Editing a nanobody against a Heliobacteriaceae RNA-binding domain protein

A glutamine on one of the target's helices sits at the heart of this site, with glutamates nearby and tyrosine-rich strands alongside. The target is a Heliobacteriaceae protein containing the RNA-binding domain of ribosome-associated protein quality control protein P2, and the binder is a nanobody. Nothing here is measured: every structure and every effect on binding is a prediction.

Target sequence: MVSFLIEMTKGRGKFLEHVAEDMREPLGRLIDQAELCQRSGKVQYSNFLEPFLFEKASQLLQGYSALYFYLDGGYEEAERKRFILYPYEYDKADNNLQWLKGELAKGHGKVKHRDYLGSLLGIGIGREKIGDLKITEKGCAVVVDATLAPYIESHWREVNKYGIEVSAISVGEIPPFLEEGKIRSITVSSLRTDAIIAAVWSLSRSKAAELVQKGLLRVNGRETSRIDFVIEDQDLLSLRGYGRARVQEITGTTKKGRISLKIWQPVEL

Starting nanobody: QVQLVESGGGLVQAEGSLRLSCLVSGDSFYYNQMGWYRQAPGKQREFVARIAGFGSANYADSVRGRFTISKDNSKKTLYLQMGSLQPEDTAVYYCRLLAPGGYWGQGTQVTVSS

Modelled complex:
Amino acid sequence: MVSFLIEMTKGRGKFLEHVAEDMREPLGRLIDQAELCQRSGKVQYSNFLEPFLFEKASQLLQGYSALYFYLDGGYEEAERKRFILYPYEYDKADNNLQWLKGELAKGHGKVKHRDYLGSLLGIGIGREKIGDLKITEKGCAVVVDATLAPYIESHWREVNKYGIEVSAISVGEIPPFLEEGKIRSITVSSLRTDAIIAAVWSLSRSKAAELVQKGLLRVNGRETSRIDFVIEDQDLLSLRGYGRARVQEITGTTKKGRISLKIWQPVEL
Amino acid sequence: QVQLVESGGGLVQAEGSLRLSCLVSGDSFYYNQMGWYRQAPGKQREFVARIAGFGSANYADSVRGRFTISKDNSKKTLYLQMGSLQPEDTAVYYCRLLAPGGYWGQGTQVTVSS
Repeated sequence: MVSFLIEMTKGRGKFLEHVAEDMREPLGRLIDQAELCQRSGKVQYSNFLEPFLFEKASQLLQGYSALYFYLDGGYEEAERKRFILYPYEYDKADNNLQWLKGELAKGHGKVKHRDYLGSLLGIGIGREKIGDLKITEKGCAVVVDATLAPYIESHWREVNKYGIEVSAISVGEIPPFLEEGKIRSITVSSLRTDAIIAAVWSLSRSKAAELVQKGLLRVNGRETSRIDFVIEDQDLLSLRGYGRARVQEITGTTKKGRISLKIWQPVEL
Repeated sequence: QVQLVESGGGLVQAEGSLRLSCLVSGDSFYYNQMGWYRQAPGKQREFVARIAGFGSANYADSVRGRFTISKDNSKKTLYLQMGSLQPEDTAVYYCRLLAPGGYWGQGTQVTVSS
């Protein structure tokens, strides 16, 4: 609260008054970085952000006439991404990201995403420095802030009592992710959360509404409890107890007036 | 790979209008900044306009009020609506995606006759 009020000058304070409470601190930090970028003349790297921040963050940054930026998470379909801020036009960008490969020494059938992430947090790496973590055949691959990569390589030794061998890799060395999902077509009566959730997870409309109202749905990483919230193209959906999905494409309207979509969903191993 | 394909250039009389399009292939379109640049014969490439998908546009002073940049995210297309064209607007116009790799289109010629 106090830090936002202290920075309520000219455009900063007015912009932040018009964003949701859960956006104010991360966008306030982004404002600070944008201004430091311009004042110092040096490139700035944001923390990894959740997708619900991307639209407002981009709107904010575009308001700086002499600021150049792009959003990058280390690969095309990244969920968690950082902004790279330049005070000048750039021909090439260094996103300050490093892919790390972690391979388990033996046995891995029970090691889950949360186990890998928990072990990284356990060596003192903040979540905001960690991008997406993907399960691979022999372990995992993860995107991190590049300045932390040597520390992670040296200190990340175990996951669930299994030894893990960590190495920095280039983009061409990224192992195949385990089946991340498949795309399928669905039709819905509307783009409301209850209708979409029901179709994606094969639930009755009333059951879907119940789950949403209980606060079990996240849209782009943000809890969403309204059954009539409108789902948009490229939205990432997470329903506790059921899984994840992405709206890959809203493709059109059928002869009966329903809306057609392509949905990406992970396939469990 | 990202590819950028400009279209809509041509010959137009002074005070006329023209709309340029830039079709973007690939998935880098959504949140990144995009822009239009131009290069007149014998001159350096100069900034014209820039936009992110959800932000306000920025314009060079020489085109402010006459040109409008916009994006259609569903069509992955960037537009430049050019109005009140003058002979000094004659140039090759380039589409740019501000992303790793520094992607540029091939350019489209705009010629404004008096």

Numbering runs sequentially along each chain, with no antibody scheme, and edits always refer to the binder. At the start, the glutamine, target Q62, hydrogen bonds with binder Q33 and much of CDR2. CDR1 lies against target F54, E55, Y70 and L71, while CDR3 reaches target Y68, Y70, E89 and Y90. This sequence is the first working design.

With P100L in CDR3, predicted binding weakens sharply. Binder P100 packs against target Y70, and the leucine version has no reliable placement on the target. Proline both stiffens a loop and offers a compact face to an aromatic ring, and leucine probably does neither job as well here. The edit is dropped.

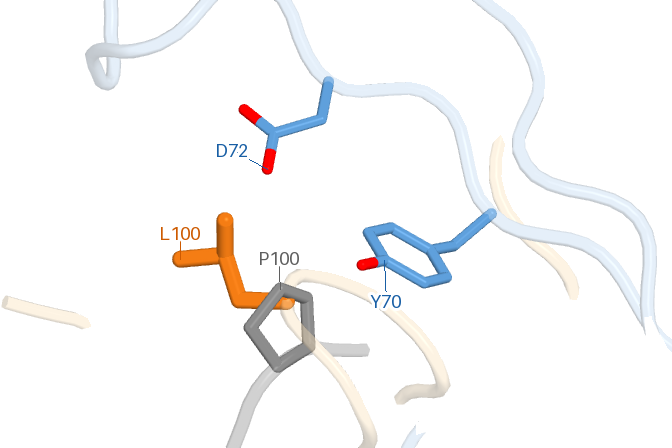
P100L near target Y70 and D72, with the old side chain in gray, the new one in orange and target residues in blue. Throughout, dashed lines are the polar contacts of just the one model drawn; the text counts only contacts that most of the models share.

F54Y and S56Q in CDR2, with G102Y in CDR3: likely a poorer binder than the working design. Beforehand, binder F54 rests on target E55, the S56 backbone hydrogen bonds to target Q62, and G102 only grazes target D91. Afterwards the docking is uncertain. Each edit adds bulk, so crowding is plausible, but none can be singled out and none is kept.

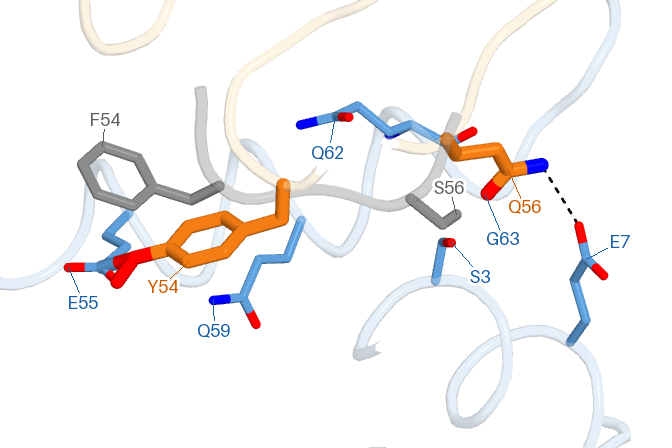
F54Y and S56Q, with target E55, Q59, Q62 and G63 among the residues drawn.

Put simply, F54S is predicted to make this binder stick much less tightly. The CDR2 ring that lies on target E55 is gone, and no dependable complex emerges. In this sequence, a small hydroxyl apparently cannot make up for the lost packing. The starting design stays.

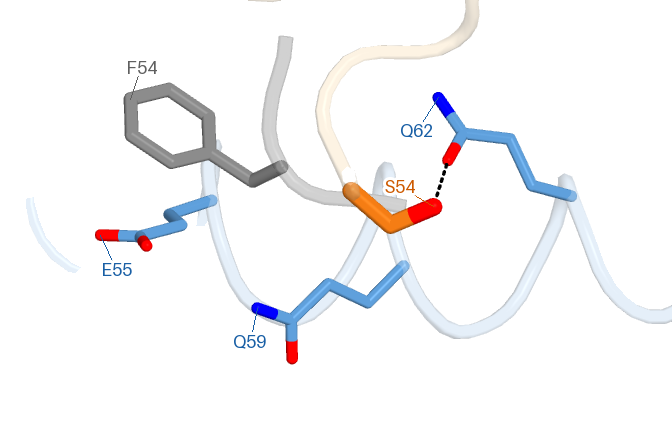
F54S beside target E55, Q59 and Q62.

What Y31F, F54S and L98N do together is boost predicted binding by a wide margin. In CDR1, F31 keeps the tyrosine's packing on target F54, E55 and L71 and adds a backbone hydrogen bond to target S58. Binder S54 hydrogen bonds to target E55 through both backbone and side chain, a natural pairing for a carboxylate. In CDR3, N98 gives up leucine's packing on target Y68 and Y90 and sits loosely by Y68, F69, Y70 and Y86.

The salt bridge to target E89 also passes from binder R96 to R50, and these arginines lose their hydrogen bonds to the backbone of target Y90 and S65, respectively. Since F54S alone does badly, its effect evidently depends on the other edits. All three enter the working design.

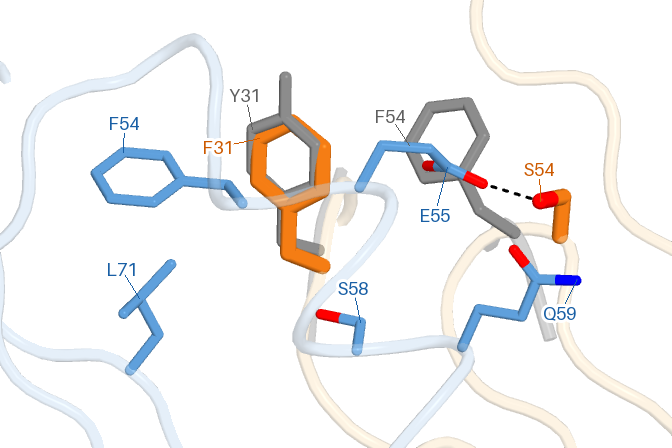
Y31F and F54S with target F54, E55, S58, Q59 and L71.

The combination of G26H, F31V and G53N is likely very detrimental to binding. Binder G26 only brushes target E76, G53 lies lightly by target E55 and S58, and F31 covers the patch around target F54 and L71. The edited nanobody cannot be placed with confidence. Valine may be too short for that patch, or the glycine positions may not accept these side chains. The set is discarded.

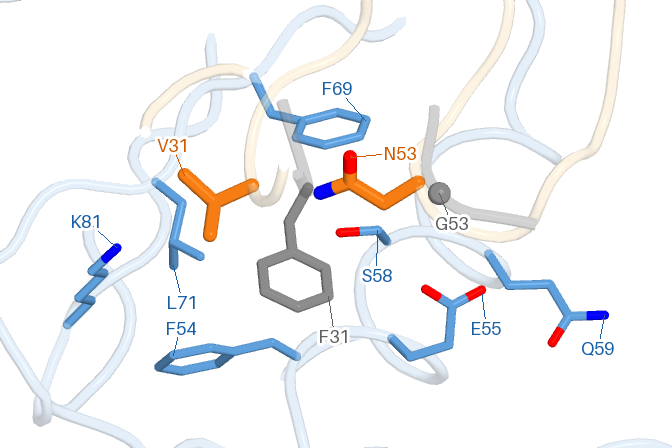
F31V and G53N laid onto the earlier design's pose, near target F54, E55, S58 and L71.

Introducing F31Y, G53L and S56W greatly decreases predicted affinity, and again no trustworthy pose results. Tyrosine at binder position 31 already packs on the same patch in the starting design, so suspicion falls more on CDR2. There, large hydrophobic groups replace small residues next to target E55, S58 and Q62. The working design is unchanged.

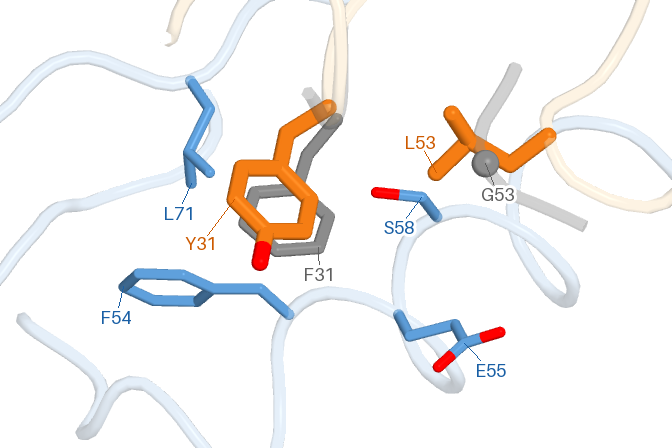
F31Y and G53L beside target F54, E55, S58 and L71.

With R96K in CDR3, predicted binding improves. Binder R96, no longer in a salt bridge, packs on target Y90, whereas K96 hydrogen bonds to the backbone of target E89. The charge is the same, so the gain may come from lysine's slimmer tip reaching a backbone carbonyl. K96 is carried forward.

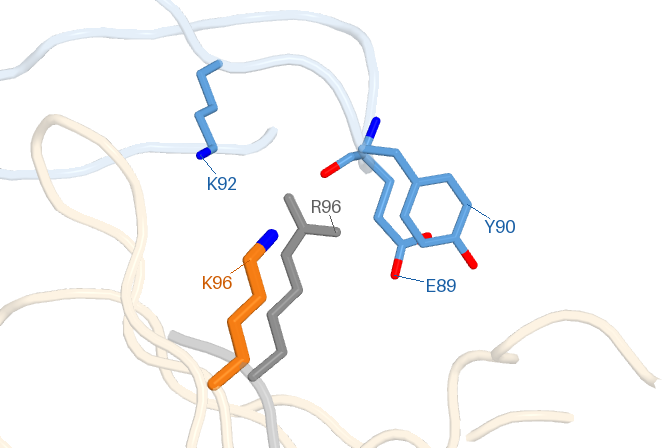
R96K with target E89, Y90 and K92.

N98L in the binder: likely a far poorer binder than the working design. By this point N98 hydrogen bonds to the backbone of target F69 and to target Y86. Leucine can make neither bond, and the complex becomes uncertain. This isolates one of the earlier three edits and suggests that, in the present arrangement, the spot needs a polar amide despite its aromatic surroundings. N98 stays.

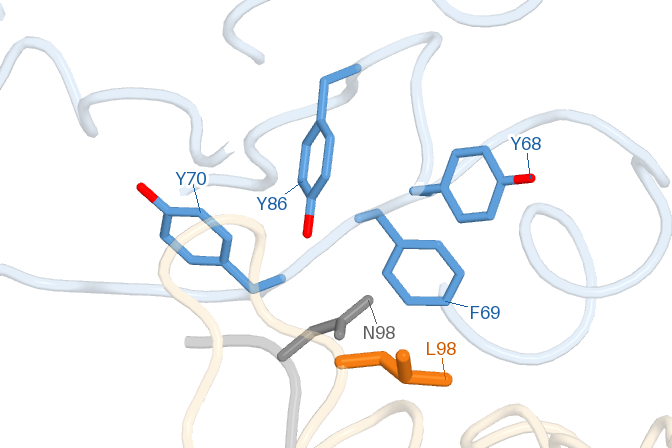
N98L laid onto the earlier design's pose, among target Y68, F69, Y70 and Y86.

Put simply, D27A, R50K and N58S are expected to loosen the binder's grip. A27 in CDR1 removes a negative charge near target E76, but also loses the backbone hydrogen bond to it. In CDR2, K50 still engages target Q62 and bonds to the backbone of target S65 and L67, yet it lacks arginine's salt bridge to target E89 and packing on Y68. S58, like the asparagine before it, makes only faint contact. Binder Q33 also loses its hold on target L67 and Y68. The losses around position 50 are a plausible cause, though not an isolated one, and the edits are dropped.

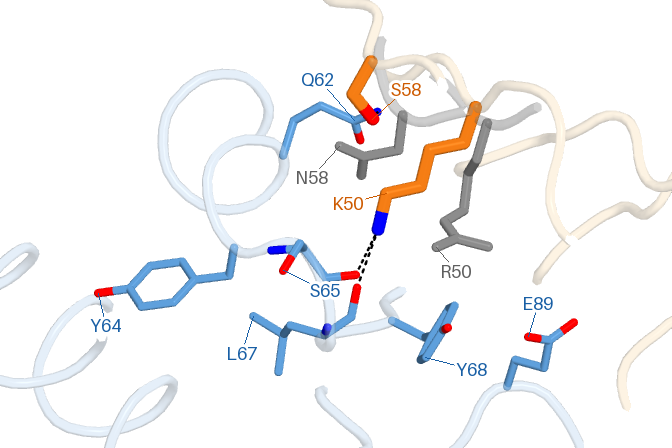
R50K and N58S near target Q62, S65, L67, Y68 and E89.

What P100G does is cut predicted binding steeply. Binder P100 packs on target Y70 and D72, while glycine hardly reaches Y70. The nanobody shifts, losing N32's packing on target L71, Q33's on Y68, and the R50 salt bridge to E89. With both a larger and a smaller residue faring badly, proline's shape and rigidity seem to steady the wider interface. It is retained.

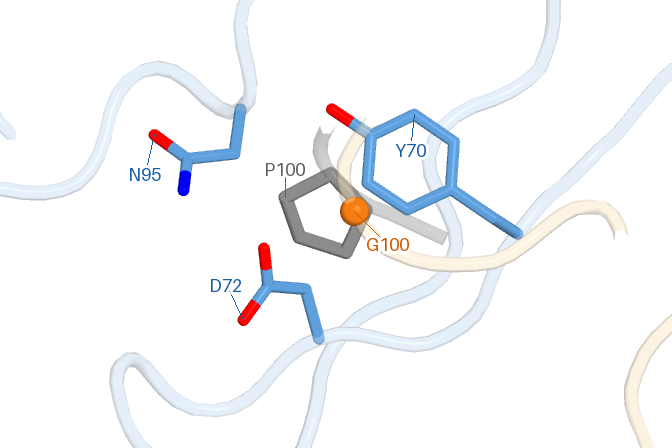
P100G beside target Y70, D72 and N95.

G26P, F31Y and S56P are likely beneficial for binding as a set. P26 packs on target E76, which glycine only skims. Y31 keeps the aromatic patch and packs on target S58 in place of a backbone hydrogen bond. P56 keeps the backbone bond to target Q62 and adds packing, and binder N58 bonds to Q62 as well.

Against that, binder D27 loses its bond to target E76, N98 its bond to the F69 backbone, and Y30 its packing on target Q234. The prolines may help by adding contact while stiffening their loops, but the credit cannot be divided. The result does show that F31Y is acceptable in different company. This becomes the working design.

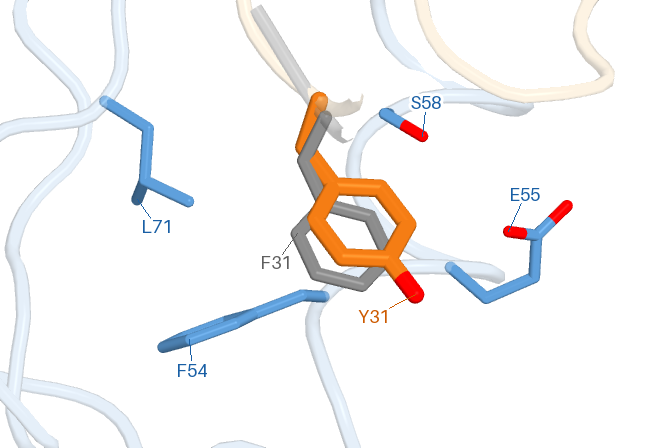
F31Y against target F54, E55, S58 and L71.

Introducing D27K, S54M and N98V decreases predicted affinity. K27 swaps a glancing contact with target E76 for one with D233. M54 keeps the backbone bond to target E55 and packs on it, but lacks serine's side-chain bonds to E55 and Q59. V98 cannot bond to target Y86. Binder Y31 gains a backbone bond to target S58, while R50 loses its salt bridge and P100 its packing on target D72. Trading polar groups for hydrophobic ones probably accounts for some of the decline. Nothing is kept.

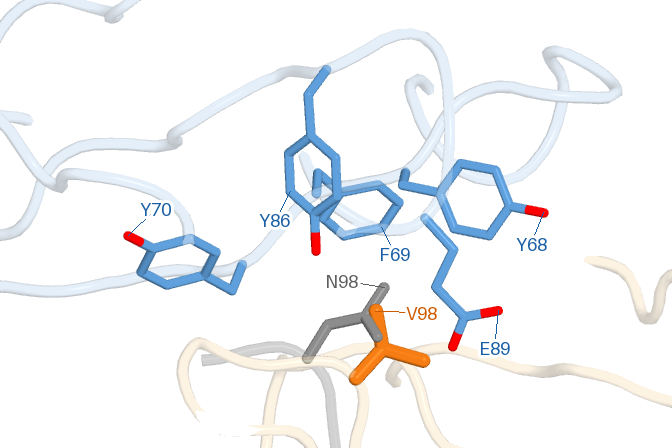
N98V among target Y68, F69, Y70, Y86 and E89.

With N32Y, N58T and P100I, predicted binding falls a long way. Binder N32 packs on target Y70 and L71 and bonds to the L71 backbone, N58 bonds to target Q62, and P100 rests on target Y70 and D72. The variant finds no convincing fit. Losing the proline may be enough, given the earlier edits there, so this says little about the other two positions. The working design stands.

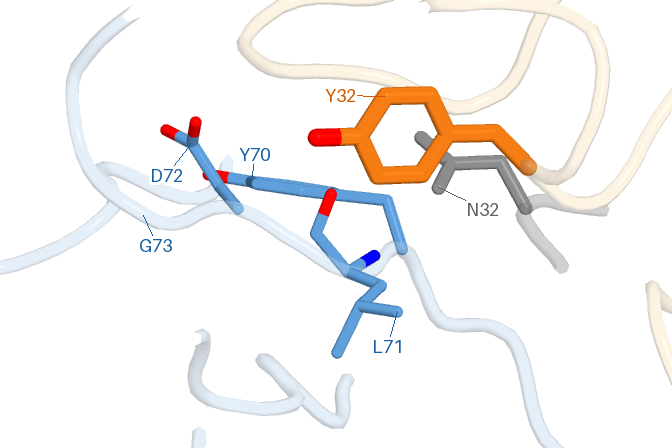
N32Y laid onto the earlier design's pose, near target Y70, L71, D72 and G73.

Y31F, R50S and A52G in the binder: likely a much poorer binder than the working design. The pose is too uncertain to read new contacts. Phenylalanine is tolerated at position 31 in earlier designs, which points toward CDR2. Serine is unlikely to replace R50's packing on target Y68 and cannot form its salt bridge to E89, while glycine removes the methyl that A52 sets against target F69. These edits are dropped too.

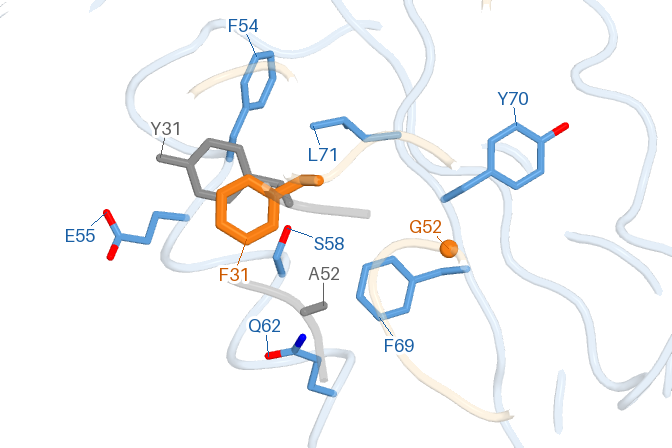
Y31F and A52G with target F54, E55, S58, Q62, F69 and L71.

Put simply, Q33H in CDR1 is predicted to make the binder stick far less tightly. Binder Q33 hydrogen bonds to target Q62 and the backbone of L67 and F69, and packs on Y68 and F69. With histidine, no credible docking remains. A shorter, rigid ring probably cannot bridge helix and strand as the flexible amide does. Q33 stays.

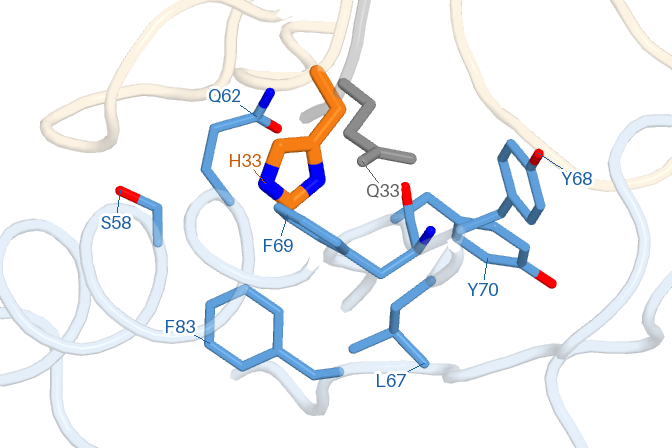
Q33H laid onto the earlier design's pose, near target Q62, L67, Y68 and F69.

The best design overall carries G26P, F54S, S56P, R96K and L98N, with position 31 back at tyrosine. It is predicted to bind far better than the start, with a confidently modelled interface.

Final nanobody: QVQLVESGGGLVQAEGSLRLSCLVSPDSFYYNQMGWYRQAPGKQREFVARIAGSGPANYADSVRGRFTISKDNSKKTLYLQMGSLQPEDTAVYYCKLNAPGGYWGQGTQVTVSS

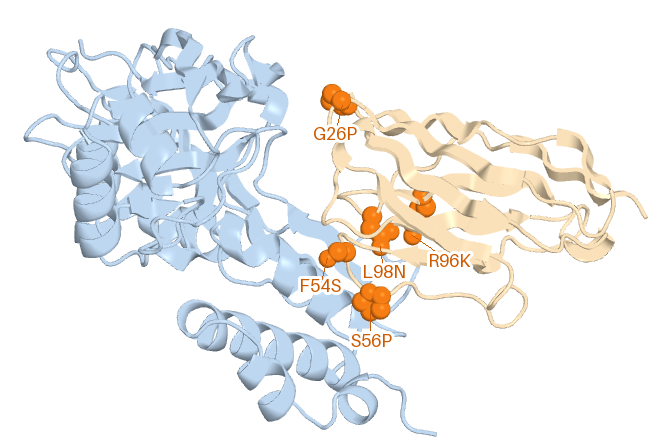
The final complex, with the target in pale blue, the binder in pale orange and the side chains that differ from the start as orange spheres.

For this target, the predictions favor amides that bond to the strand region and a proline against target Y70. Single edits support this most directly: binder Q33 links target Q62 to the L67 and F69 backbone, N98 reaches target Y86, and P100 holds the pose. With the salt bridge to target E89 supplied by R50, lysine is preferred to arginine at binder position 96.

On the weaker evidence of combined edits, the predictions also favor tyrosine or phenylalanine at binder position 31 over target F54 and L71, arginine at 50, and prolines at 26 and 56 against target E76 and Q62. Serine at 54 suits target E55 and Q59, but is favored only in designs that also carry N98. The changes to avoid are replacing P100, putting histidine at 33, making 98 hydrophobic once it is hydrogen bonded and, more tentatively, shortening R50 or adding bulk at 53 and 56.